Student: The target is a helix-turn-helix transcriptional regulator from Hyphobacterium, with this sequence: MTPDFLLTPKQAARYLNLAEISLAKWRVDGTGPEYFKLGRAVRYRVDSLDAWLEERLQRSTSETRPANR

The starting nanobody, numbered sequentially along its chain, is: QVQLQESGGGLVQAGGSLRLSCAASGRTSSTRAMGWFRQAPGKEREFVAAVLLRVGLTYYADSVKGRFTISRDNAKNTVFLQMNSLKPEDTAVYYCAGQGYGERYFSVESINYWGKGTQVTVSS

Predicted complex (target, then binder):
């Protein structure tokens, strides 16, 4: 069957190239990537990290997509 | 656009080993995960192994866990599948697969780029 890429906070921080403490602070503040809990363990889905990065990355407002499909 | 080129397939006796390679070229920075699927005659294409390229996290199908190892060389945009203790039931066409960002699962439906496949035949 197919994998669901679930990352620990440490792995998510590495994926984003950020400090793990930043993710922890944002979980408290409610301002970081979406996450969920498996019991007491925090996990991030890789697609949630991608979506969060996309929202925060700023380029030219004149570009809606890189190329036609 | 990403192009995938497989190599390393062939004929091997049961218990033997093969190493598959998949080299990616083109817009490789758009690829989040790479991996392998396989398709035996009369069967659907099935997941074998995957690696999340930025962090090296790996996943395996239960049928190959402990026998197959996926690895990556990001500098060369290449992933490898080391296949040990091969069985006749591992006989299949093995496809390299590449997936872009935004997908939740590594599934046939979410794969953006496919290699042409390489035949692996394990004789008893």
């Amino acid at each position: 069957m197919t994998p669901d890429f679930l990352l620990t906070p440490k792995q998510a921080a590495r994926y984003l190239n950020l400090a793990e403490i930043s993710l922890a602070k944002w979980r408290v503040d409610g301002t970081g990537p979406e996450y969920f809990k498996l019991g007491r363990a925090v996990r991030y889905r890789v697609d949630s990290l991608d979506a969060w990065l996309e929202e925060r990355l700023q380029r030219s407002t004149s570009e809606t997509r890189p190329a036609n499909r | 656009q990403v192009q995938l080129q497989e190599s390393g397939g062939g004929l091997v006796q049961a218990g033997g080993s093969l190493r598959l390679s998949c080299a990616a070229s083109g817009r490789t920075s758009s690829t989040r995960a790479m991996g392998w699927f396989r398709q035996a005659p009369g069967k659907e294409r099935e997941f074998v192994a995957a690696v999340l390229l930025r962090v090296g996290l790996t996943y395996y199908a239960d049928s190959v866990k402990g026998r197959f190892t996926i690895s990556r060389d990001n500098a060369k945009n290449t992933v490898f599948l080391q296949m040990n203790s091969l069985k006749p039931e591992d006989t299949a066409v093995y496809y390299c697969a590449g997936q872009g960002y935004g997908e939740r699962y590594f599934s046939v439906e979410s794969i953006n780029y496919w290699g042409k496949g390489t035949q692996v035949t394990v004789s008893s």

Tutor: Every structure and effect described here is computed from a model of the complex, and none is measured.

Student: The first candidate changes R to I at position 54, in CDR2. R54 lies against the target's Y15 and hydrogen bonds to its backbone. What happens?

Tutor: Predicted binding is essentially unchanged, so the starting design remains the template, the best so far on which each change is made. I54 still touches Y15, but its hydrogen bond is gone, as is one from the binder's V55 to the target's R14. Neither bond seems essential.

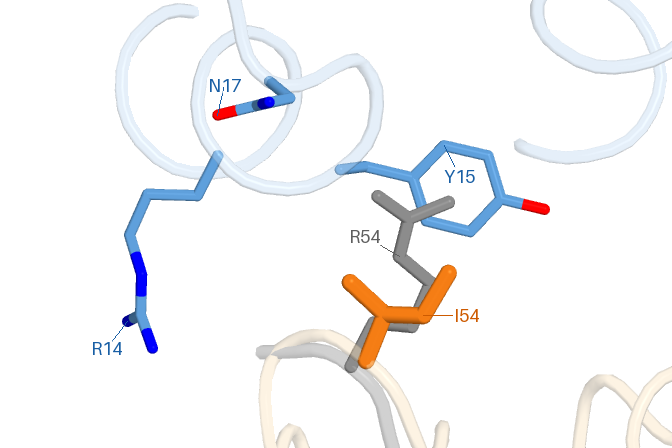
R to I at position 54 near the target's R14, Y15 and N17, with the old side chain gray, the new one orange and target residues blue. Only one of the repeated predictions is pictured each time, with dashes for its possible hydrogen bonds; the description keeps to bonds found in a majority of the models.

Student: In CDR3, the backbone of G102 hydrogen bonds to the target's D50. How does G to L at position 102 fare?

Tutor: It is a predicted loss, and we keep G102. The model cannot place this binder with confidence, so there are no new contacts to trust. Glycine may allow a close approach or a loop shape that leucine obstructs.

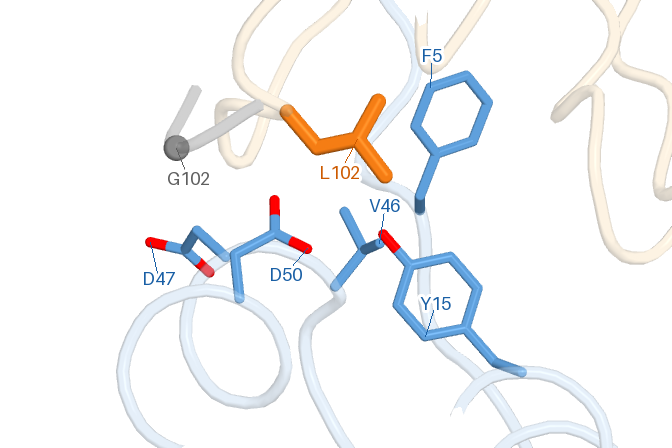
G to L at position 102, laid onto the template's pose, with the target's Y15, V46, D47 and D50.

Student: What about Y to F at position 105? This CDR3 tyrosine rests against the target's D4.

Tutor: The prediction hardly moves, and the template stands. F105 touches the target's D4 and also T2, while the binder's V55 loses its hydrogen bond to the target's R14. The tyrosine's hydroxyl appears dispensable when the ring is kept.

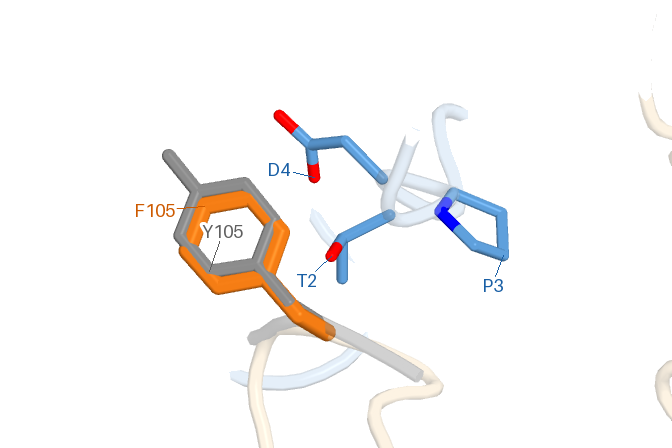
Y to F at position 105, beside the target's T2, P3 and D4.

Student: Its neighbor R104 forms a salt bridge with the target's D4 and touches D47 and R45, although R45 shares its charge. What does R to S at position 104 do?

Tutor: That candidate is a poorer predicted binder and is set aside. Its position on the target is uncertain. Serine is short and neutral, so giving up the salt bridge probably costs more than escaping the nearby positive charge saves.

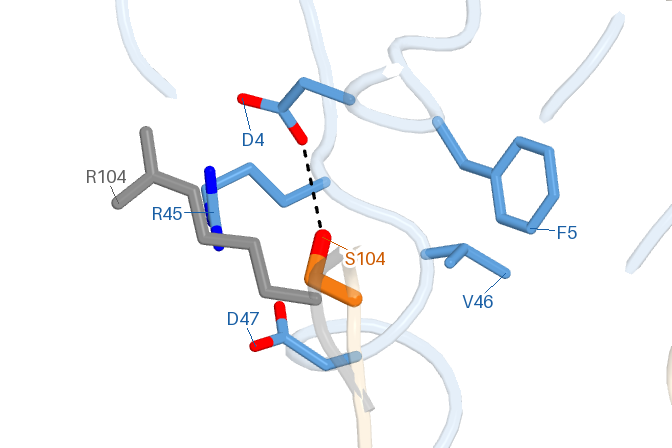
R to S at position 104, with the target's D4, R45 and D47.

Student: In CDR2, Y59 contacts the target's P3 and F5 and hydrogen bonds to the backbone of L6. Suppose we change Y to V at position 59.

Tutor: That brings a large predicted gain, and this candidate becomes the template. V59 keeps the contacts with P3 and F5 without the hydrogen bond. The binder's L57 now reaches F5, while its F106 loses contact with P3 and F5. A compact nonpolar side chain may let CDR2 settle better around the target's F5 ring, though the contacts alone do not account for so large an effect.

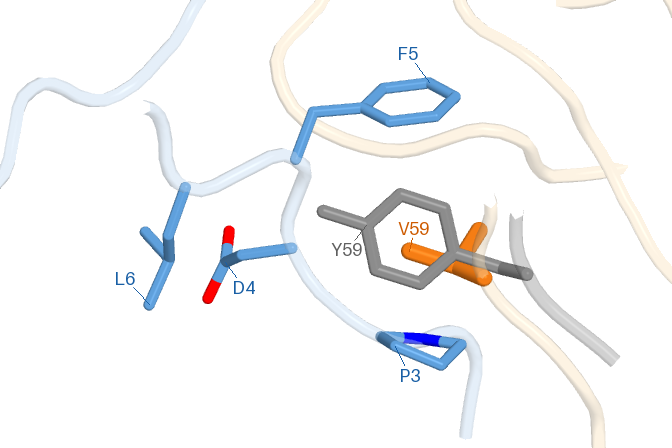
Y to V at position 59, near the target's P3, F5 and L6.

Student: R32, in CDR1, lies against the target's Y15 and V46 and makes a salt bridge with D50. How about R to E at position 32?

Tutor: It is predicted to diminish binding sharply, so R32 stays. No reliable arrangement of the complex emerges. The likely cause is that an attraction to D50 becomes a repulsion, on a surface that also carries the acidic D47.

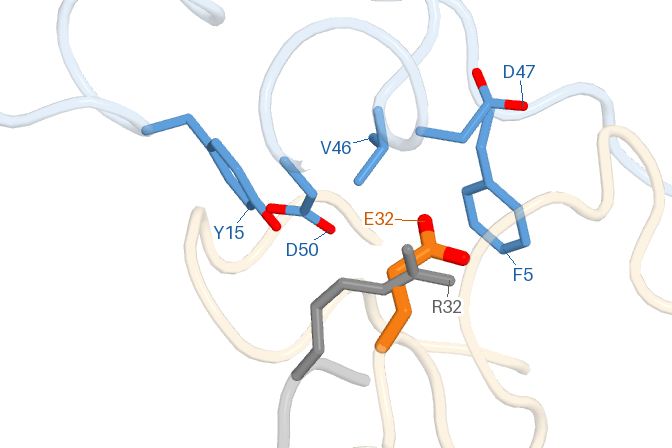
R to E at position 32, with the target's Y15, V46, D47 and D50.

Student: In the template, L57 of CDR2 touches the target's F5 and L7. What comes of L to F at position 57?

Tutor: The change is computed to be strongly unfavorable and is dropped. Yet F57 touches the target's F5, L6, L7 and Q11, and the binder's F106 regains contact with F5. These added contacts do not explain the loss. Perhaps the rigid ring fits less comfortably than leucine, since touching more residues need not mean fitting them better.

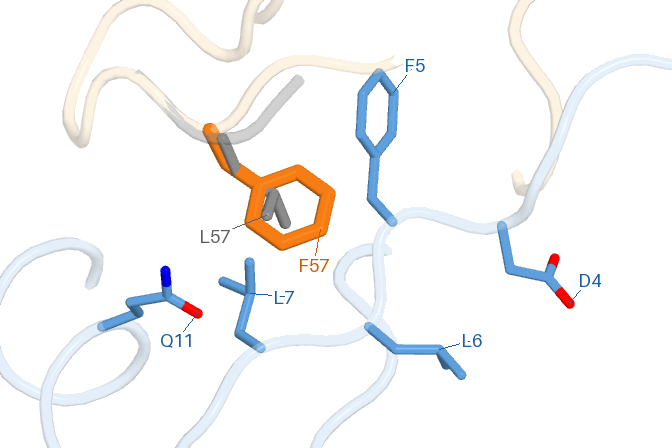
L to F at position 57, among the target's F5, L6, L7 and Q11.

Student: Back at Y105, which leans on the target's D4, what is the effect of Y to R at position 105?

Tutor: This candidate is predicted to bind much more weakly, and Y105 stays. R105 does form a salt bridge with D4, and the binder's R32 gains one with the target's D47. However, the binder's R104 loses its own bridge to D4 and its contact with the target's R45. The adjacent arginines may compete for one partner. Position 105 also loses the aromatic ring that tyrosine and phenylalanine share.

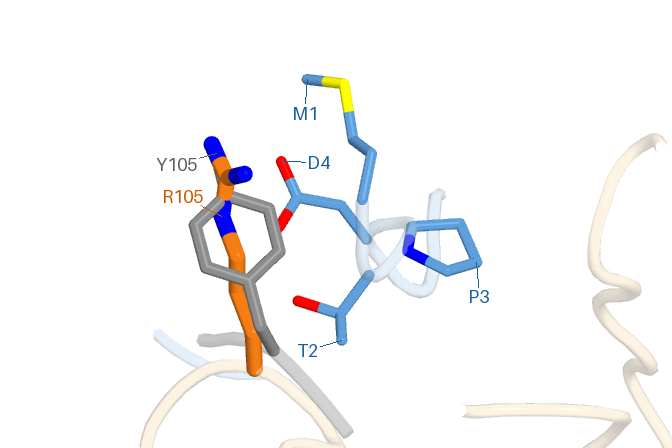
Y to R at position 105, beside the target's T2, P3 and D4.

Student: E103, in CDR3, only grazes the target's V46 and D47. What about E to H at position 103?

Tutor: It is predicted to boost binding, and the new template carries H103 along with V59. The histidine is just as peripheral, but the binder's Y105 now touches the target's P3, and the backbone of its F106 hydrogen bonds to the target's T2. The benefit may be indirect, through a small shift in the loop or the removal of a negative charge near D47.

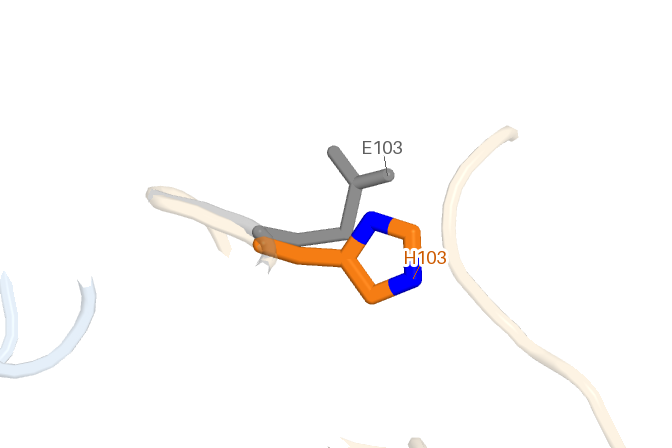
E to H at position 103, with no target residue close enough to be drawn.

Student: V55, in CDR2, sits against the target's R14 and Y15, with its backbone hydrogen bonded to R14. How does V to Y at position 55 turn out?

Tutor: It is a far poorer predicted binder, so we keep V55. The model finds no convincing way to seat it. A tyrosine is probably too bulky for a spot so close to the target's helix.

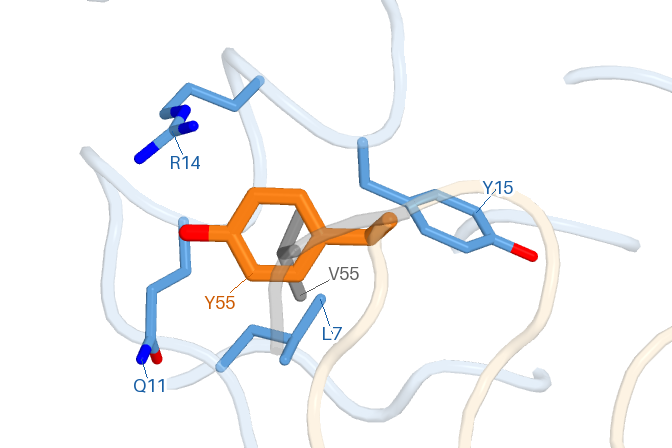
V to Y at position 55, with the target's L7, Q11, R14 and Y15.

Student: Returning to L57 and its contacts with the target's F5 and L7, what does L to T at position 57 give?

Tutor: A predicted loss, which leaves the template as it is. T57 keeps F5 and adds a hydrogen bond to the target's Q11, but no longer reaches L7. The binder's Y105 also slips off the target's P3. The polar bond apparently cannot replace leucine's fit against both nonpolar residues.

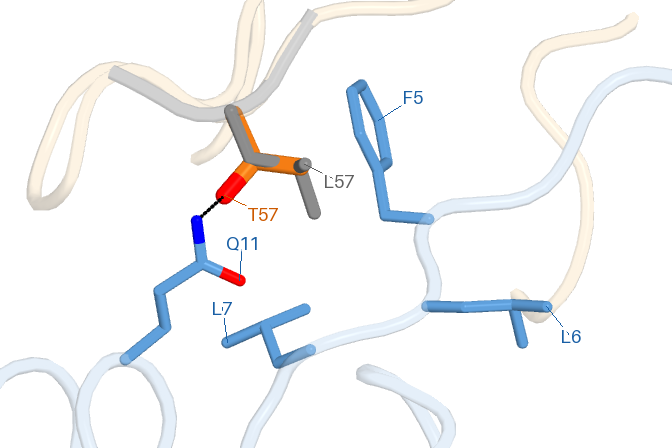
L to T at position 57, near the target's F5, L7 and Q11.

Student: L52, also in CDR2, nestles among the target's F5, L7, Y15 and V46. And if we change L to H at position 52?

Tutor: Predicted binding falls steeply, and L52 is retained. The pose is too uncertain to read contacts from. Those target residues form a largely hydrophobic patch, where a polar ring would probably shed water without finding good hydrogen bonding partners.

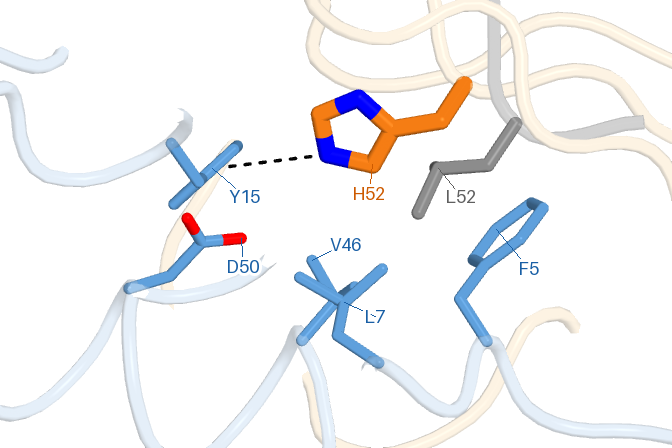
L to H at position 52, with the target's F5, L7, Y15 and V46.

Student: In CDR3, Y101 rests on the target's D50. What is the outcome of Y to D at position 101?

Tutor: It is computed to be very unfavorable, so the tyrosine stays. The model cannot settle on a placement. The change removes a broad ring and puts a negative charge by D50, and either could be responsible.

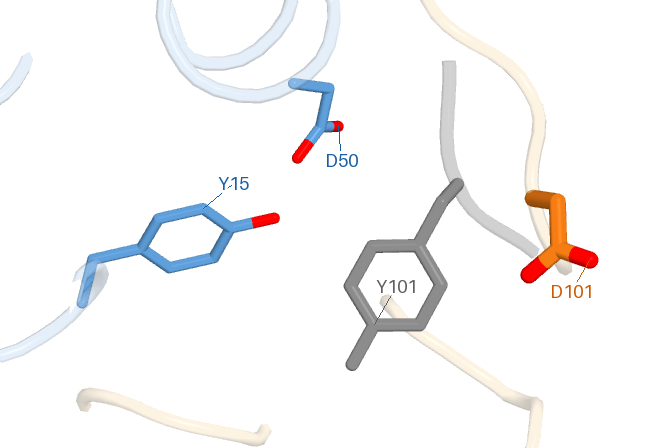
Y to D at position 101, beside the target's Y15 and D50.

Student: How about L to P at position 57, again replacing the leucine that touches the target's F5 and L7?

Tutor: That gives a large predicted loss, and the template holds. P57 touches the target's L7 and Q11 but loses F5, and the binder's Y105 loses the target's P3. Proline may also strain the backbone. With phenylalanine and threonine faring poorly too, leucine's particular size and shape seem to matter here.

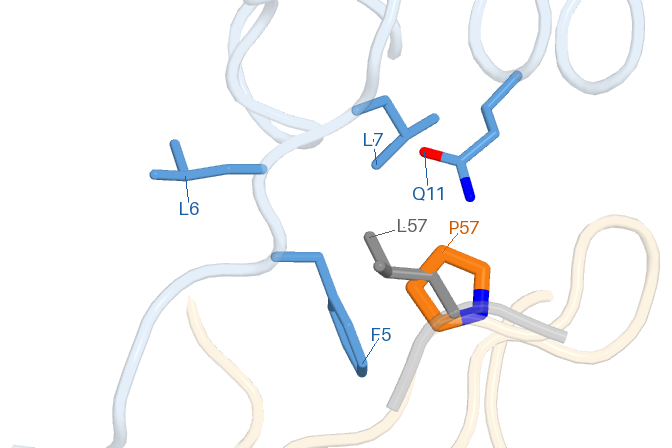
L to P at position 57, with the target's F5, L6, L7 and Q11.

Student: R54 still touches the target's Y15 and hydrogen bonds to its backbone. What does R to K at position 54 do?

Tutor: It is neutral in the prediction, and R54 is kept. K54 preserves both interactions. Since isoleucine does about as well without the charge or the hydrogen bond, contact with Y15 may be all this position needs.

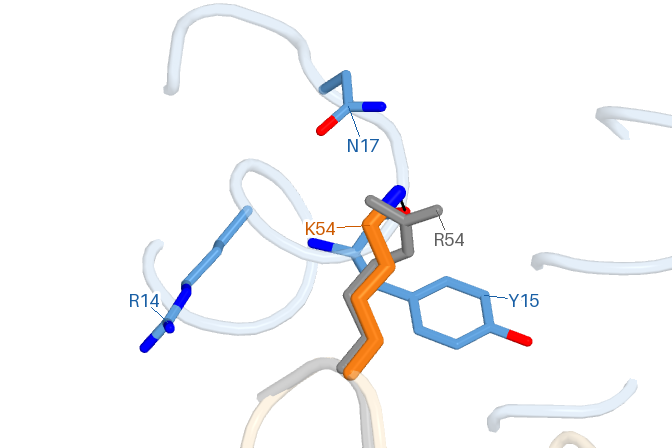
R to K at position 54, near the target's R14, Y15 and N17.

Student: And R to H at position 104, where the arginine pairs with the target's D4 and touches R45 and D47?

Tutor: This candidate is predicted to bind far more weakly and is not kept. Its modelled pose is unreliable. Histidine is shorter than arginine and mostly uncharged at neutral pH, so, like serine, it probably cannot maintain the salt bridge to D4.

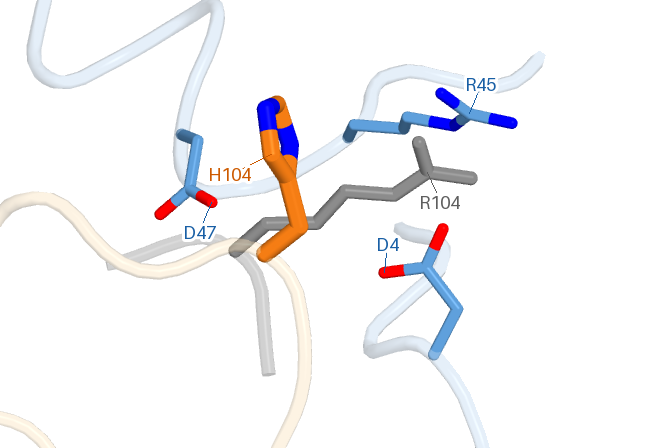
R to H at position 104, with the target's D4, R45 and D47.

Student: Which design comes out best overall?

Tutor: The one combining Y to V at position 59 with E to H at position 103. It is a much better predicted binder than the start, and its interface is modelled with confidence. Its sequence is: QVQLQESGGGLVQAGGSLRLSCAASGRTSSTRAMGWFRQAPGKEREFVAAVLLRVGLTVYADSVKGRFTISRDNAKNTVFLQMNSLKPEDTAVYYCAGQGYGHRYFSVESINYWGKGTQVTVSS

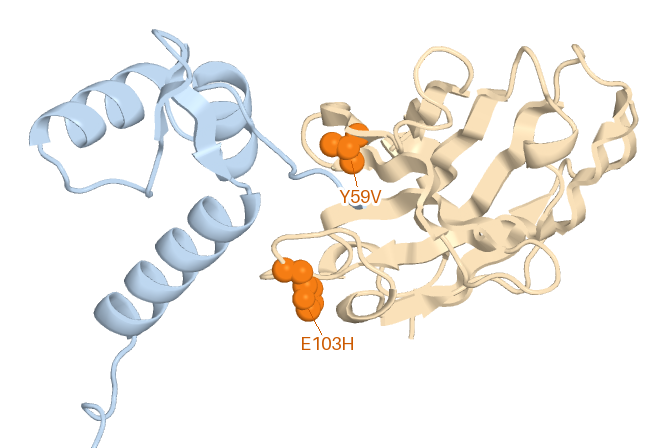
The whole final complex, with the target pale blue, the binder pale orange and the side chains that differ from the start as orange spheres.

Student: So what does this target want from a binder?

Tutor: The predictions favor nonpolar side chains of modest size around the target's P3, F5, L7, Y15 and V46. That means leucine at binder positions 52 and 57 and valine at 55 and 59. The binder's A33, F47 and A50 also touch this surface, though they remain untested.

Against the target's acidic residues, the predictions favor the binder's R32 paired with D50 and its R104 paired with D4. They also favor keeping Y101 and G102 next to the target's D50, an aromatic ring at 105, and histidine over glutamate at 103. Position 54 is more forgiving, accepting arginine, lysine or isoleucine.

The changes they disfavor are negative charges near the target's D50, polar residues in the hydrophobic patch, extra bulk at binder positions 55, 57 or 102, proline at 57, and a second arginine at 105. A new hydrogen bond or salt bridge is no assurance of a predicted gain when it displaces an interaction that already fits.